# Minibinder replacements against a DUF3828 domain-containing protein from Xanthomonadaceae

Target: MHVHYLIIASLALALPACAPATPSAPLDTATEVAICTVEPFDRFIERFSRDTAFQRRTTSDPLIVERYDTAAEPEPRRVESNVALADVAWPVMPSLERLADSGRTHTVASGADGRMDVVIRTPDTSDQQIYVFRQTPCWQLQRVIDESI

Starting binder: MSEETKKALFELLNYELIALNALRRGDLGAAIRAKDELVKKKREFLREVPGEMSEEEAERLLDEFVEIIKRGIEEGKSNLEIVIELYRAYRRMR

Structure prediction before any mutation:
């Protein structure tokens, strides 16, 4: 019942009073998650494939587009352009579940630094497009590479 | 070069790719069909392009194209690299 007990008891009481105040970091983290949903690529890409409005929301502005300019002189060259989102043709990527209707296939490959590629091709031919996705913090289409000749 | 010649080069590249890849997966029917298409496309080239070169020159160029494509595929060159070599071979014959 002396000054030593009161000091120790006051510190113990202070600990419970400080605990209810939820750390700001969890709230800040929850706020960031509410802006977009972090999800596995396989769930993301299924929705991206089927939902054009979702494609529009999850495509970079600008979208980087690479292709071969076969009209170039003196010889074909690779060209890159920044396409404003307003100028992108929709759907930007064909439906993966219906690719077989046009004789096409796809594969998914992981790359450096968390890059995910969806490769769509006509088997045996030069017809190939690569859709490049990155998670920053949510999945986003950032680049389309058309390698067809 | 003319748009017709460019189309011919692209078709030759694609049918060589089809034939090679069909053989690699064991689809002999698809490989034979691709080779049949190659024969047709070479004949079309010989009929339609000689106004720019002799028939003998066109035949030598077609042989060179096939070798460029096959070598490029074997070496893992991009389609762009292969087509650039086809363009350069065509220009050497003019």
């Amino acid at each position: 019942m002396h000054v030593h007990y009161l000091i120790i008891a006051s510190l113990a009481l202070a600990l419970p009073a400080c605990a209810p105040a939820t750390p700001s970091a969890p709230l800040d983290t929850a706020t960031e998650v509410a802006i977009c949903t972090v999800e596995p690529f396989d769930r993301f890409i299924e929705r991206f494939s089927r939902d054009t409005a979702f494609q529009r929301r999850t495509t970079s502005d600008p979208l980087i587009v690479e292709r071969y300019d076969t009209a170039a002189e003196p010889e074909p060259r690779r060209v890159e352009s920044n396409v404003a989102l307003a100028d992108v043709a929709w759907p930007v990527m064909p439906s993966l579940e219906r690719l077989a209707d046009s004789g096409r296939t796809h594969t998914v490959a992981s790359g450096a630094d968390g890059r995910m590629d969806v490769v769509i091709r006509t088997p045996d031919t030069s017809d190939q497009q690569i859709y490049v996705f990155r998670q920053t913090p949510c999945w986003q289409l950032q680049r389309v590479i058309d390698e067809s000749i | 070069m003319s748009e017709e010649t460019k189309k011919a080069l692209f078709e030759l590249l694609n049918y060589e790719l089809i034939a090679l890849n069909a053989l690699r997966r064991g689809d002999l029917g698809a490989a034979i069909r691709a080779k049949d298409e190659l024969v047709k496309k070479k004949r079309e080239f010989l009929r339609e392009v000689p106004g720019e070169m002799s028939e003998e020159e066109a035949e030598r160029l077609l042989d060179e194209f096939v070798e460029i494509i096959k070598r490029g595929i074997e070496e893992g060159k991009s389609n762009l690299e292969i087509v650039i070599e086809l363009y350069r071979a065509y220009r050497r014959m003019r």

Every structure and binding outcome here is a computer prediction, not a measurement.

## R25G and N79L

Are R25G and N79L expected to enhance or reduce affinity relative to the incumbent, the best design so far?

Result: They are expected to reduce it greatly. In the starting binder, R25 on helix 1 forms a salt bridge with target D124, and N79 on helix 4 rests against target I149. Glycine cannot make that bridge, but the mutant cannot be placed reliably, so the cause is uncertain.

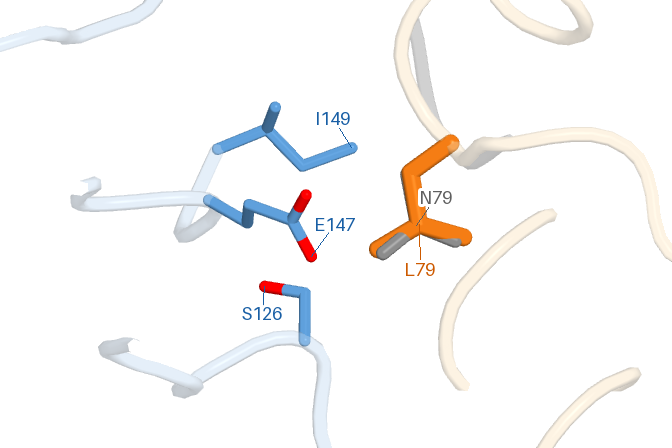
N79L near target S126, E147 and I149, with the old side chain gray, the new one orange and target residues blue. Throughout, dashed lines are the polar contacts of just the one model drawn; the discussion ignores those that don't recur across predictions.

## L13V, N21R and L80I

Following L13V, N21R and L80I, how does predicted binding compare with the incumbent's?

Result: It is far worse. Originally, L13 touches target I149, N21 hydrogen-bonds to the backbone of target D124, and L80 lies against target Y68, P76, R77 and R78. No dependable binding position emerges to show which replacement matters.

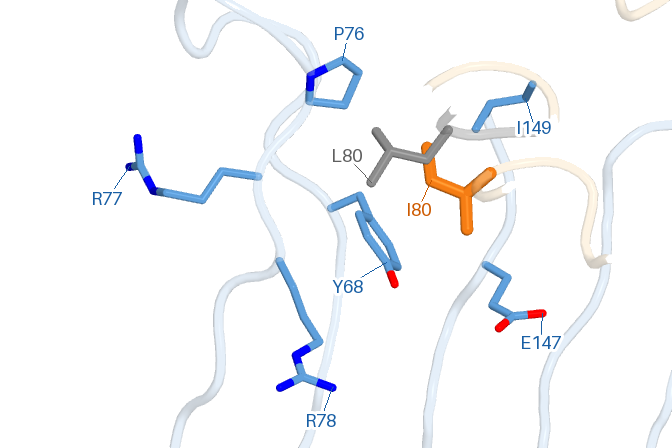
L80I near target Y68, P76, R77 and R78.

## F10K, I18R and N21D

Is the binder predicted to be worse than the incumbent after F10K, I18R and N21D?

Result: Yes, much worse. On helix 1, K10 loses phenylalanine's contact with target T70. R18 gains a salt bridge to target D124 but gives up a backbone hydrogen bond there and contact with target T125. D21 pairs with target R121, yet its negative charge sits close to D124. That repulsion, and binder N14's lost hydrogen bond to target I149, may outweigh the new bridges.

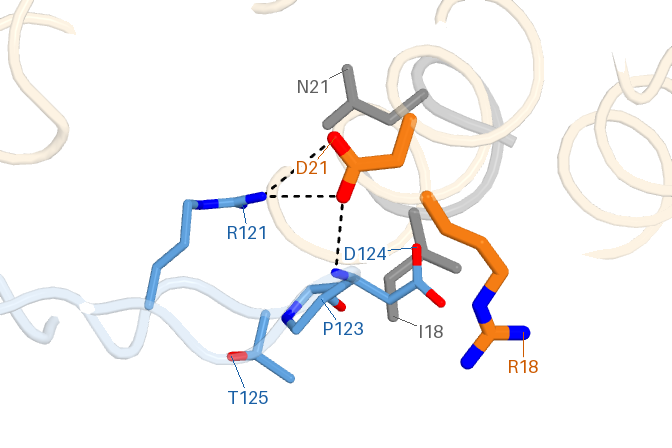
N21D and I18R near target R121, D124 and T125.

## T5S, L80S and V83I

Do T5S, L80S and V83I weaken the modelled interaction?

Result: No, it is predicted to tighten, and this mutant becomes the incumbent. The binder shifts position. Small, polar S80 gives up leucine's contacts with target P76 to R78, keeps Y68, touches I149 and hydrogen-bonds to the E147 backbone. I83 retains target I149 but not P76, while position 5 has no lasting contact.

Binder F10 and L13 lose their contacts, and N79 gains a hydrogen bond to the target T125 backbone. The new backbone bonds plausibly help, though no single replacement can be credited.

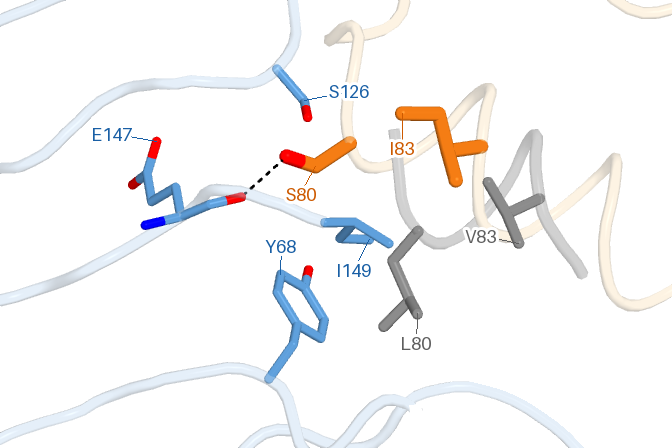
L80S and V83I near target Y68, E147 and I149, with the old binder overlaid on the new pose.

## I18V, N79Q and S80P

Are I18V, N79Q and S80P expected to enhance or reduce affinity?

Result: A large reduction is expected. Shorter V18 loses contact with target T125. Q79 no longer hydrogen-bonds to the T125 backbone, and P80, which has no hydrogen-bond donor, loses the bond to target E147 and only grazes the surface. This supports a role for those backbone bonds.

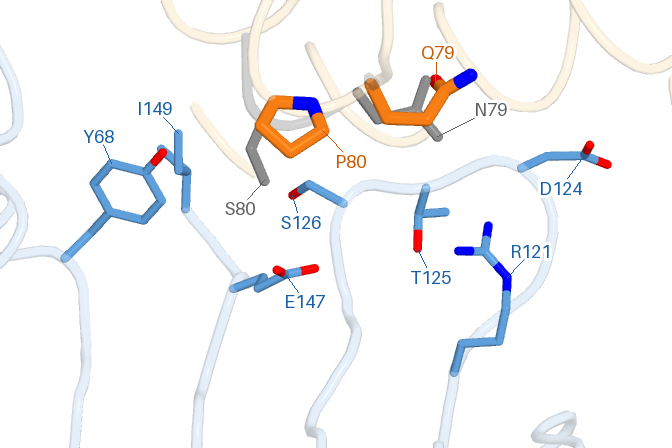
S80P and N79Q near target Y68, T125, S126 and E147.

## A22L and R88T

Following A22L and R88T, how does predicted binding compare with the incumbent's?

Result: It is much poorer. Position 22 only brushes target D124 either way. On helix 4, T88 offers target E75 a hydrogen bond in place of arginine's salt bridge, probably a weaker partnership. Binder S80 also loses contact with target Y68 and I149.

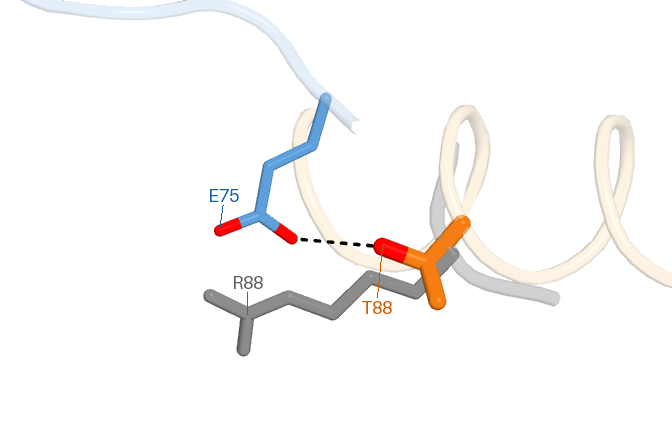
R88T near target E75.

## N21R, S80N and I83M

Is the binder predicted to be worse after N21R, S80N and I83M?

Result: Yes, by a wide margin. R21 still touches target D124 but loses asparagine's hydrogen bond to its backbone. N80 keeps the bond to target E147 but leaves Y68, while M83 maintains contact with target I149. Precise fit may matter more at position 21 than an opposite charge.

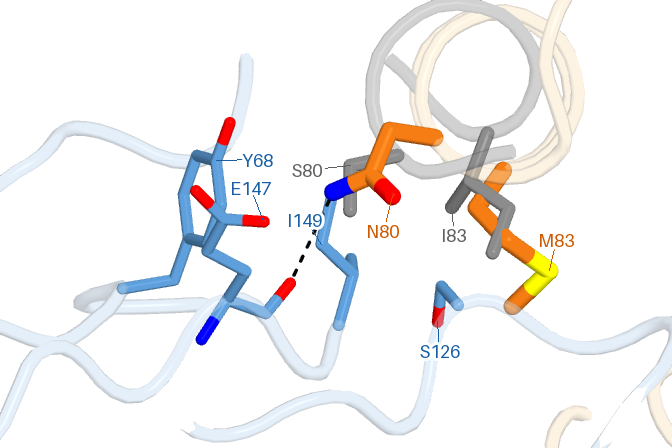
S80N and I83M near target Y68, E147 and I149.

## L17Y and R25K

Do L17Y and R25K weaken the modelled interaction?

Result: Yes, it is predicted to weaken sharply. In the incumbent, L17 skims target D124 and R25 forms a salt bridge with it. Tyrosine adds bulk, and lysine keeps the charge with less reach. Either might disrupt the fit, but the mutant's placement is too uncertain to tell.

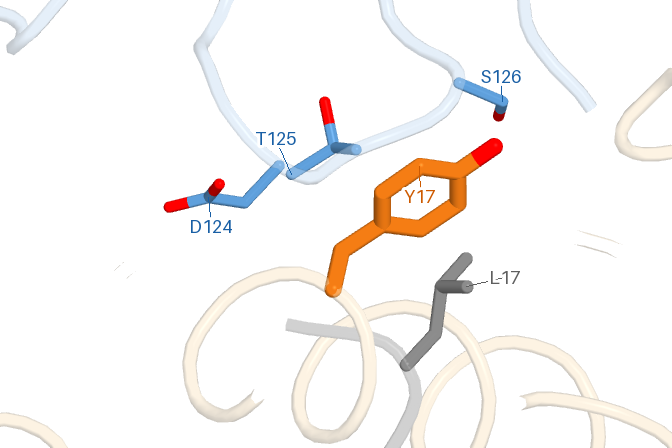
L17Y near target D124, T125 and S126, with the mutant overlaid on the earlier pose.

## L38I and I84V

Are L38I and I84V expected to enhance or reduce affinity?

Result: They are expected to enhance it, and both pass into the new incumbent. Position 38, on helix 2, makes no lasting target contact. On helix 4, V84 keeps isoleucine's contact with target Y68 and exchanges I149 for E75. The smaller hydrophobic side chain may seat the helix better, although an indirect effect of L38I is possible.

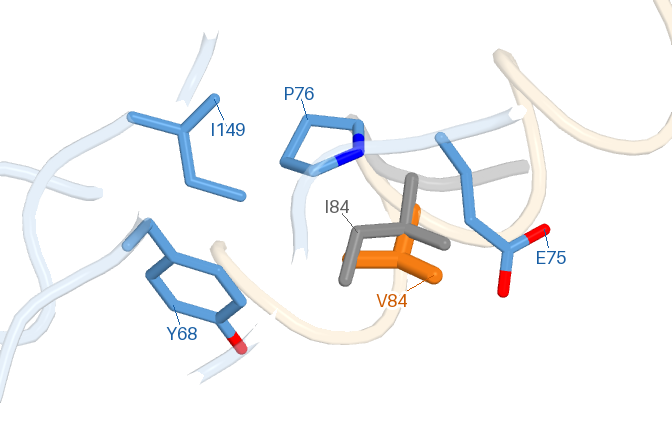
I84V near target Y68, E75 and I149.

## A22K and Y87R

Following A22K and Y87R, how does predicted binding compare with the incumbent's?

Result: It falls far short, with no trustworthy arrangement of the complex. In the incumbent, A22 hardly reaches target D124, and Y87 lies against target E75 and P76. Aromatic rings pair well with proline, so losing the ring may cost more than positive charges near these acids can offer.

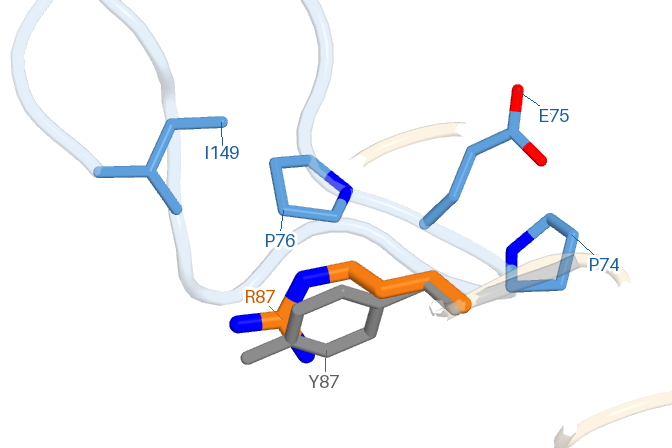
Y87R near target E75 and P76, with the mutant overlaid on the earlier pose.

## L17A and I18V

Is the binder predicted to be worse after L17A and I18V?

Result: Yes, far worse, and its position is unresolved. Both replacements shrink helix 1 side chains beside target D124. I18 also covers target T125, a contact valine lost earlier, so reduced coverage of this loop is a plausible cause.

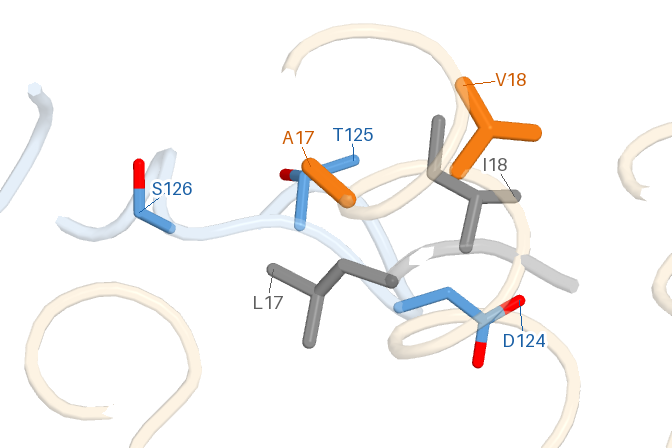
I18V and L17A near target D124, T125 and S126, with the mutant overlaid on the earlier pose.

## P50A and I73V

Do P50A and I73V weaken the modelled interaction?

Result: No, it is predicted to strengthen, making this mutant the incumbent. Neither position, on helices 2 and 3 respectively, holds a target contact before or after. Elsewhere, binder R91 gains hydrogen bonds to the backbones of target T70 and A72 and contact with E73, while binder S80 leaves target I149 and Y87 leaves target E75. Any benefit appears indirect, perhaps through a small adjustment of the helices.

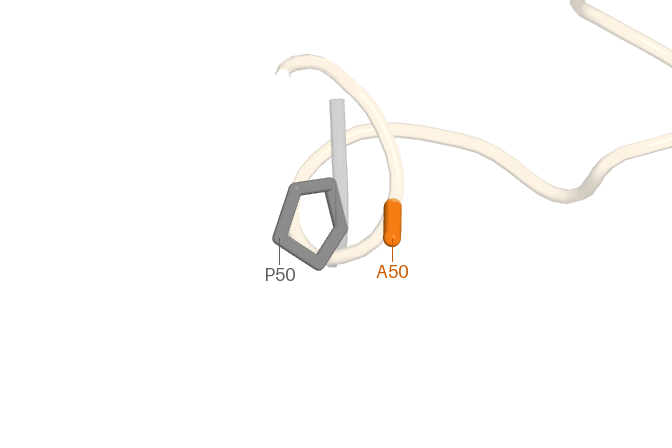
P50A, with the old binder overlaid on the new pose and no target residue close enough to draw.

## N79Q and Y87F

Are N79Q and Y87F expected to enhance or reduce affinity?

Result: They are expected to reduce it substantially. Q79 again touches target T125 and S126 without the backbone hydrogen bond, suggesting that asparagine's length matters. F87, lacking tyrosine's hydroxyl, keeps target P76 but loses I149. Binder R91 also loses its bond to target T70.

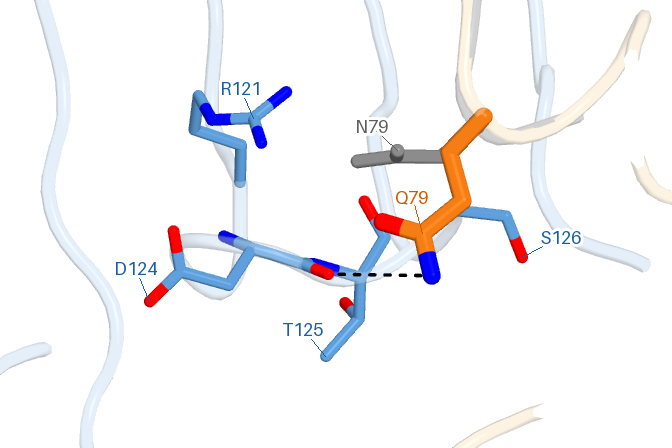
N79Q near target D124, T125 and S126.

## A22Y, N79L and R94Y

Following A22Y, N79L and R94Y, how does predicted binding compare with the incumbent's?

Result: It is far weaker. Y22 adds bulk where alanine brushed target D124. Leucine's side chain cannot reproduce N79's hydrogen bond to target T125, and tyrosine cannot replace the salt bridge from the binder's terminal R94 to target E73. Without a reliable model of the complex, these remain possible causes.

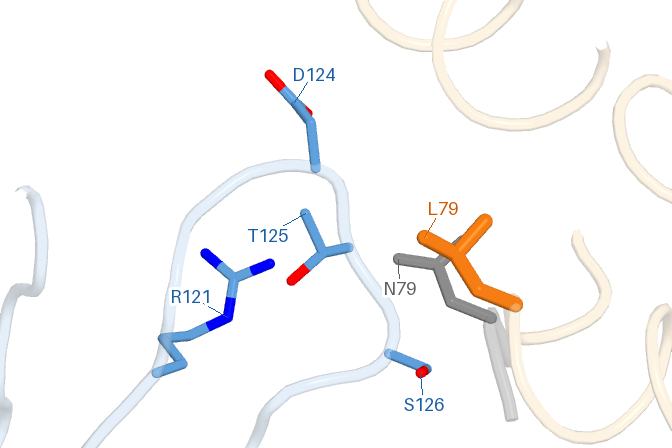
N79L near target D124, T125 and S126.

## Y87W and R88N

Is the binder predicted to be worse after Y87W and R88N?

Result: Yes, considerably worse. The larger W87 stays on target P76 but trades I149 for T70. N88, like threonine earlier, makes a hydrogen bond to target E75 in place of the salt bridge, again suggesting that a neutral partner is insufficient.

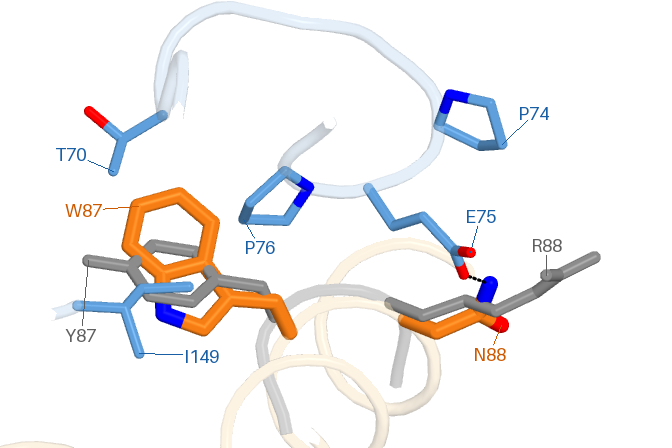
Y87W and R88N near target T70, E75, P76 and I149.

## N21K and R88Y

Do N21K and R88Y weaken the modelled interaction?

Result: Yes, a severe weakening is predicted, with no credible placement of the binder. The replacements remove the asparagine bonded to the target D124 backbone and the arginine paired with target E75. Either loss could contribute.

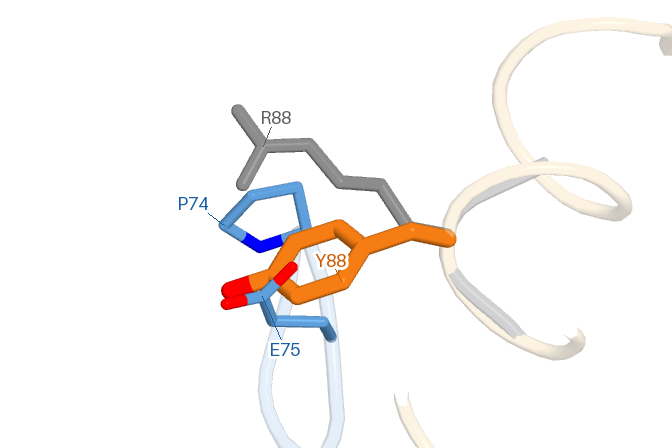
R88Y near target P74 and E75, with the mutant overlaid on the earlier pose.

## V84K and Y87W

Are V84K and Y87W expected to enhance or reduce affinity?

Result: A steep reduction is expected. K84 keeps valine's contacts with target Y68 and E75 and adds I149, but forms no salt bridge. W87 again loses target I149, and binder S80 leaves target Y68. Two larger side chains may seat helix 4 poorly.

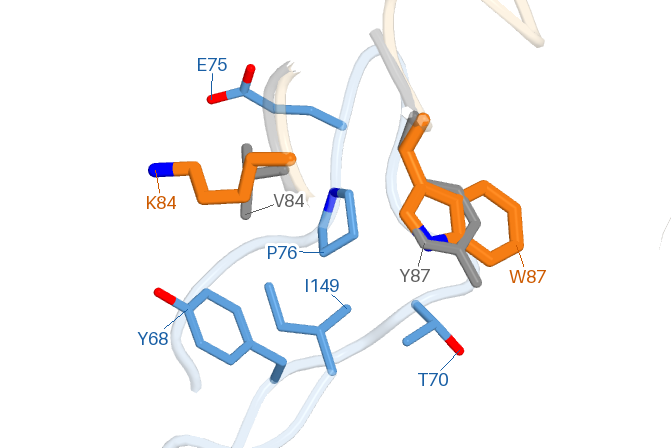
V84K and Y87W near target Y68, E75, P76 and I149.

## The best design and what the target wants

The best design carries T5S, L38I, P50A, I73V, L80S, V83I and I84V. It is predicted to bind far better than the starting binder, with a confidently modelled interface.

Final binder: MSEESKKALFELLNYELIALNALRRGDLGAAIRAKDEIVKKKREFLREVAGEMSEEEAERLLDEFVEIIKRGVEEGKSNSEIIVELYRAYRRMR

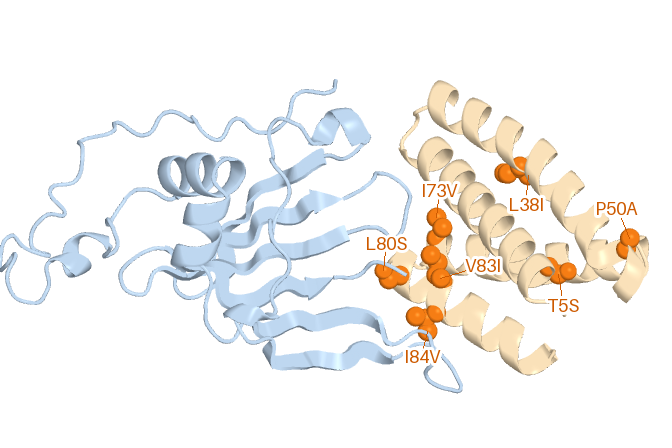
The final complex, with the target pale blue, the binder pale orange and side chains that differ from the start as orange spheres.

Because replacements always come in groups, individual preferences are inferences. At the target's D124 to S126 loop, the predictions favor binder I18 for nonpolar coverage, R25 for a salt bridge, and short amides at N21 and N79 for backbone hydrogen bonds.

Along helix 4, they favor small, polar S80 beside the target E147 backbone, hydrophobic I83 against target I149, compact V84 against target Y68, and Y87 spanning target P76 and I149. Binder arginines meet the acidic loop: R88 pairs with target E75, and R91 and R94 with E73, while R91 also bonds to that loop's backbone.

The predictions argue against lengthening or charging the asparagines, neutralizing the arginines, enlarging positions 22, 80 or 84, and substituting Y87. Extra charge near the target's acids is no apparent substitute for side chains that fit.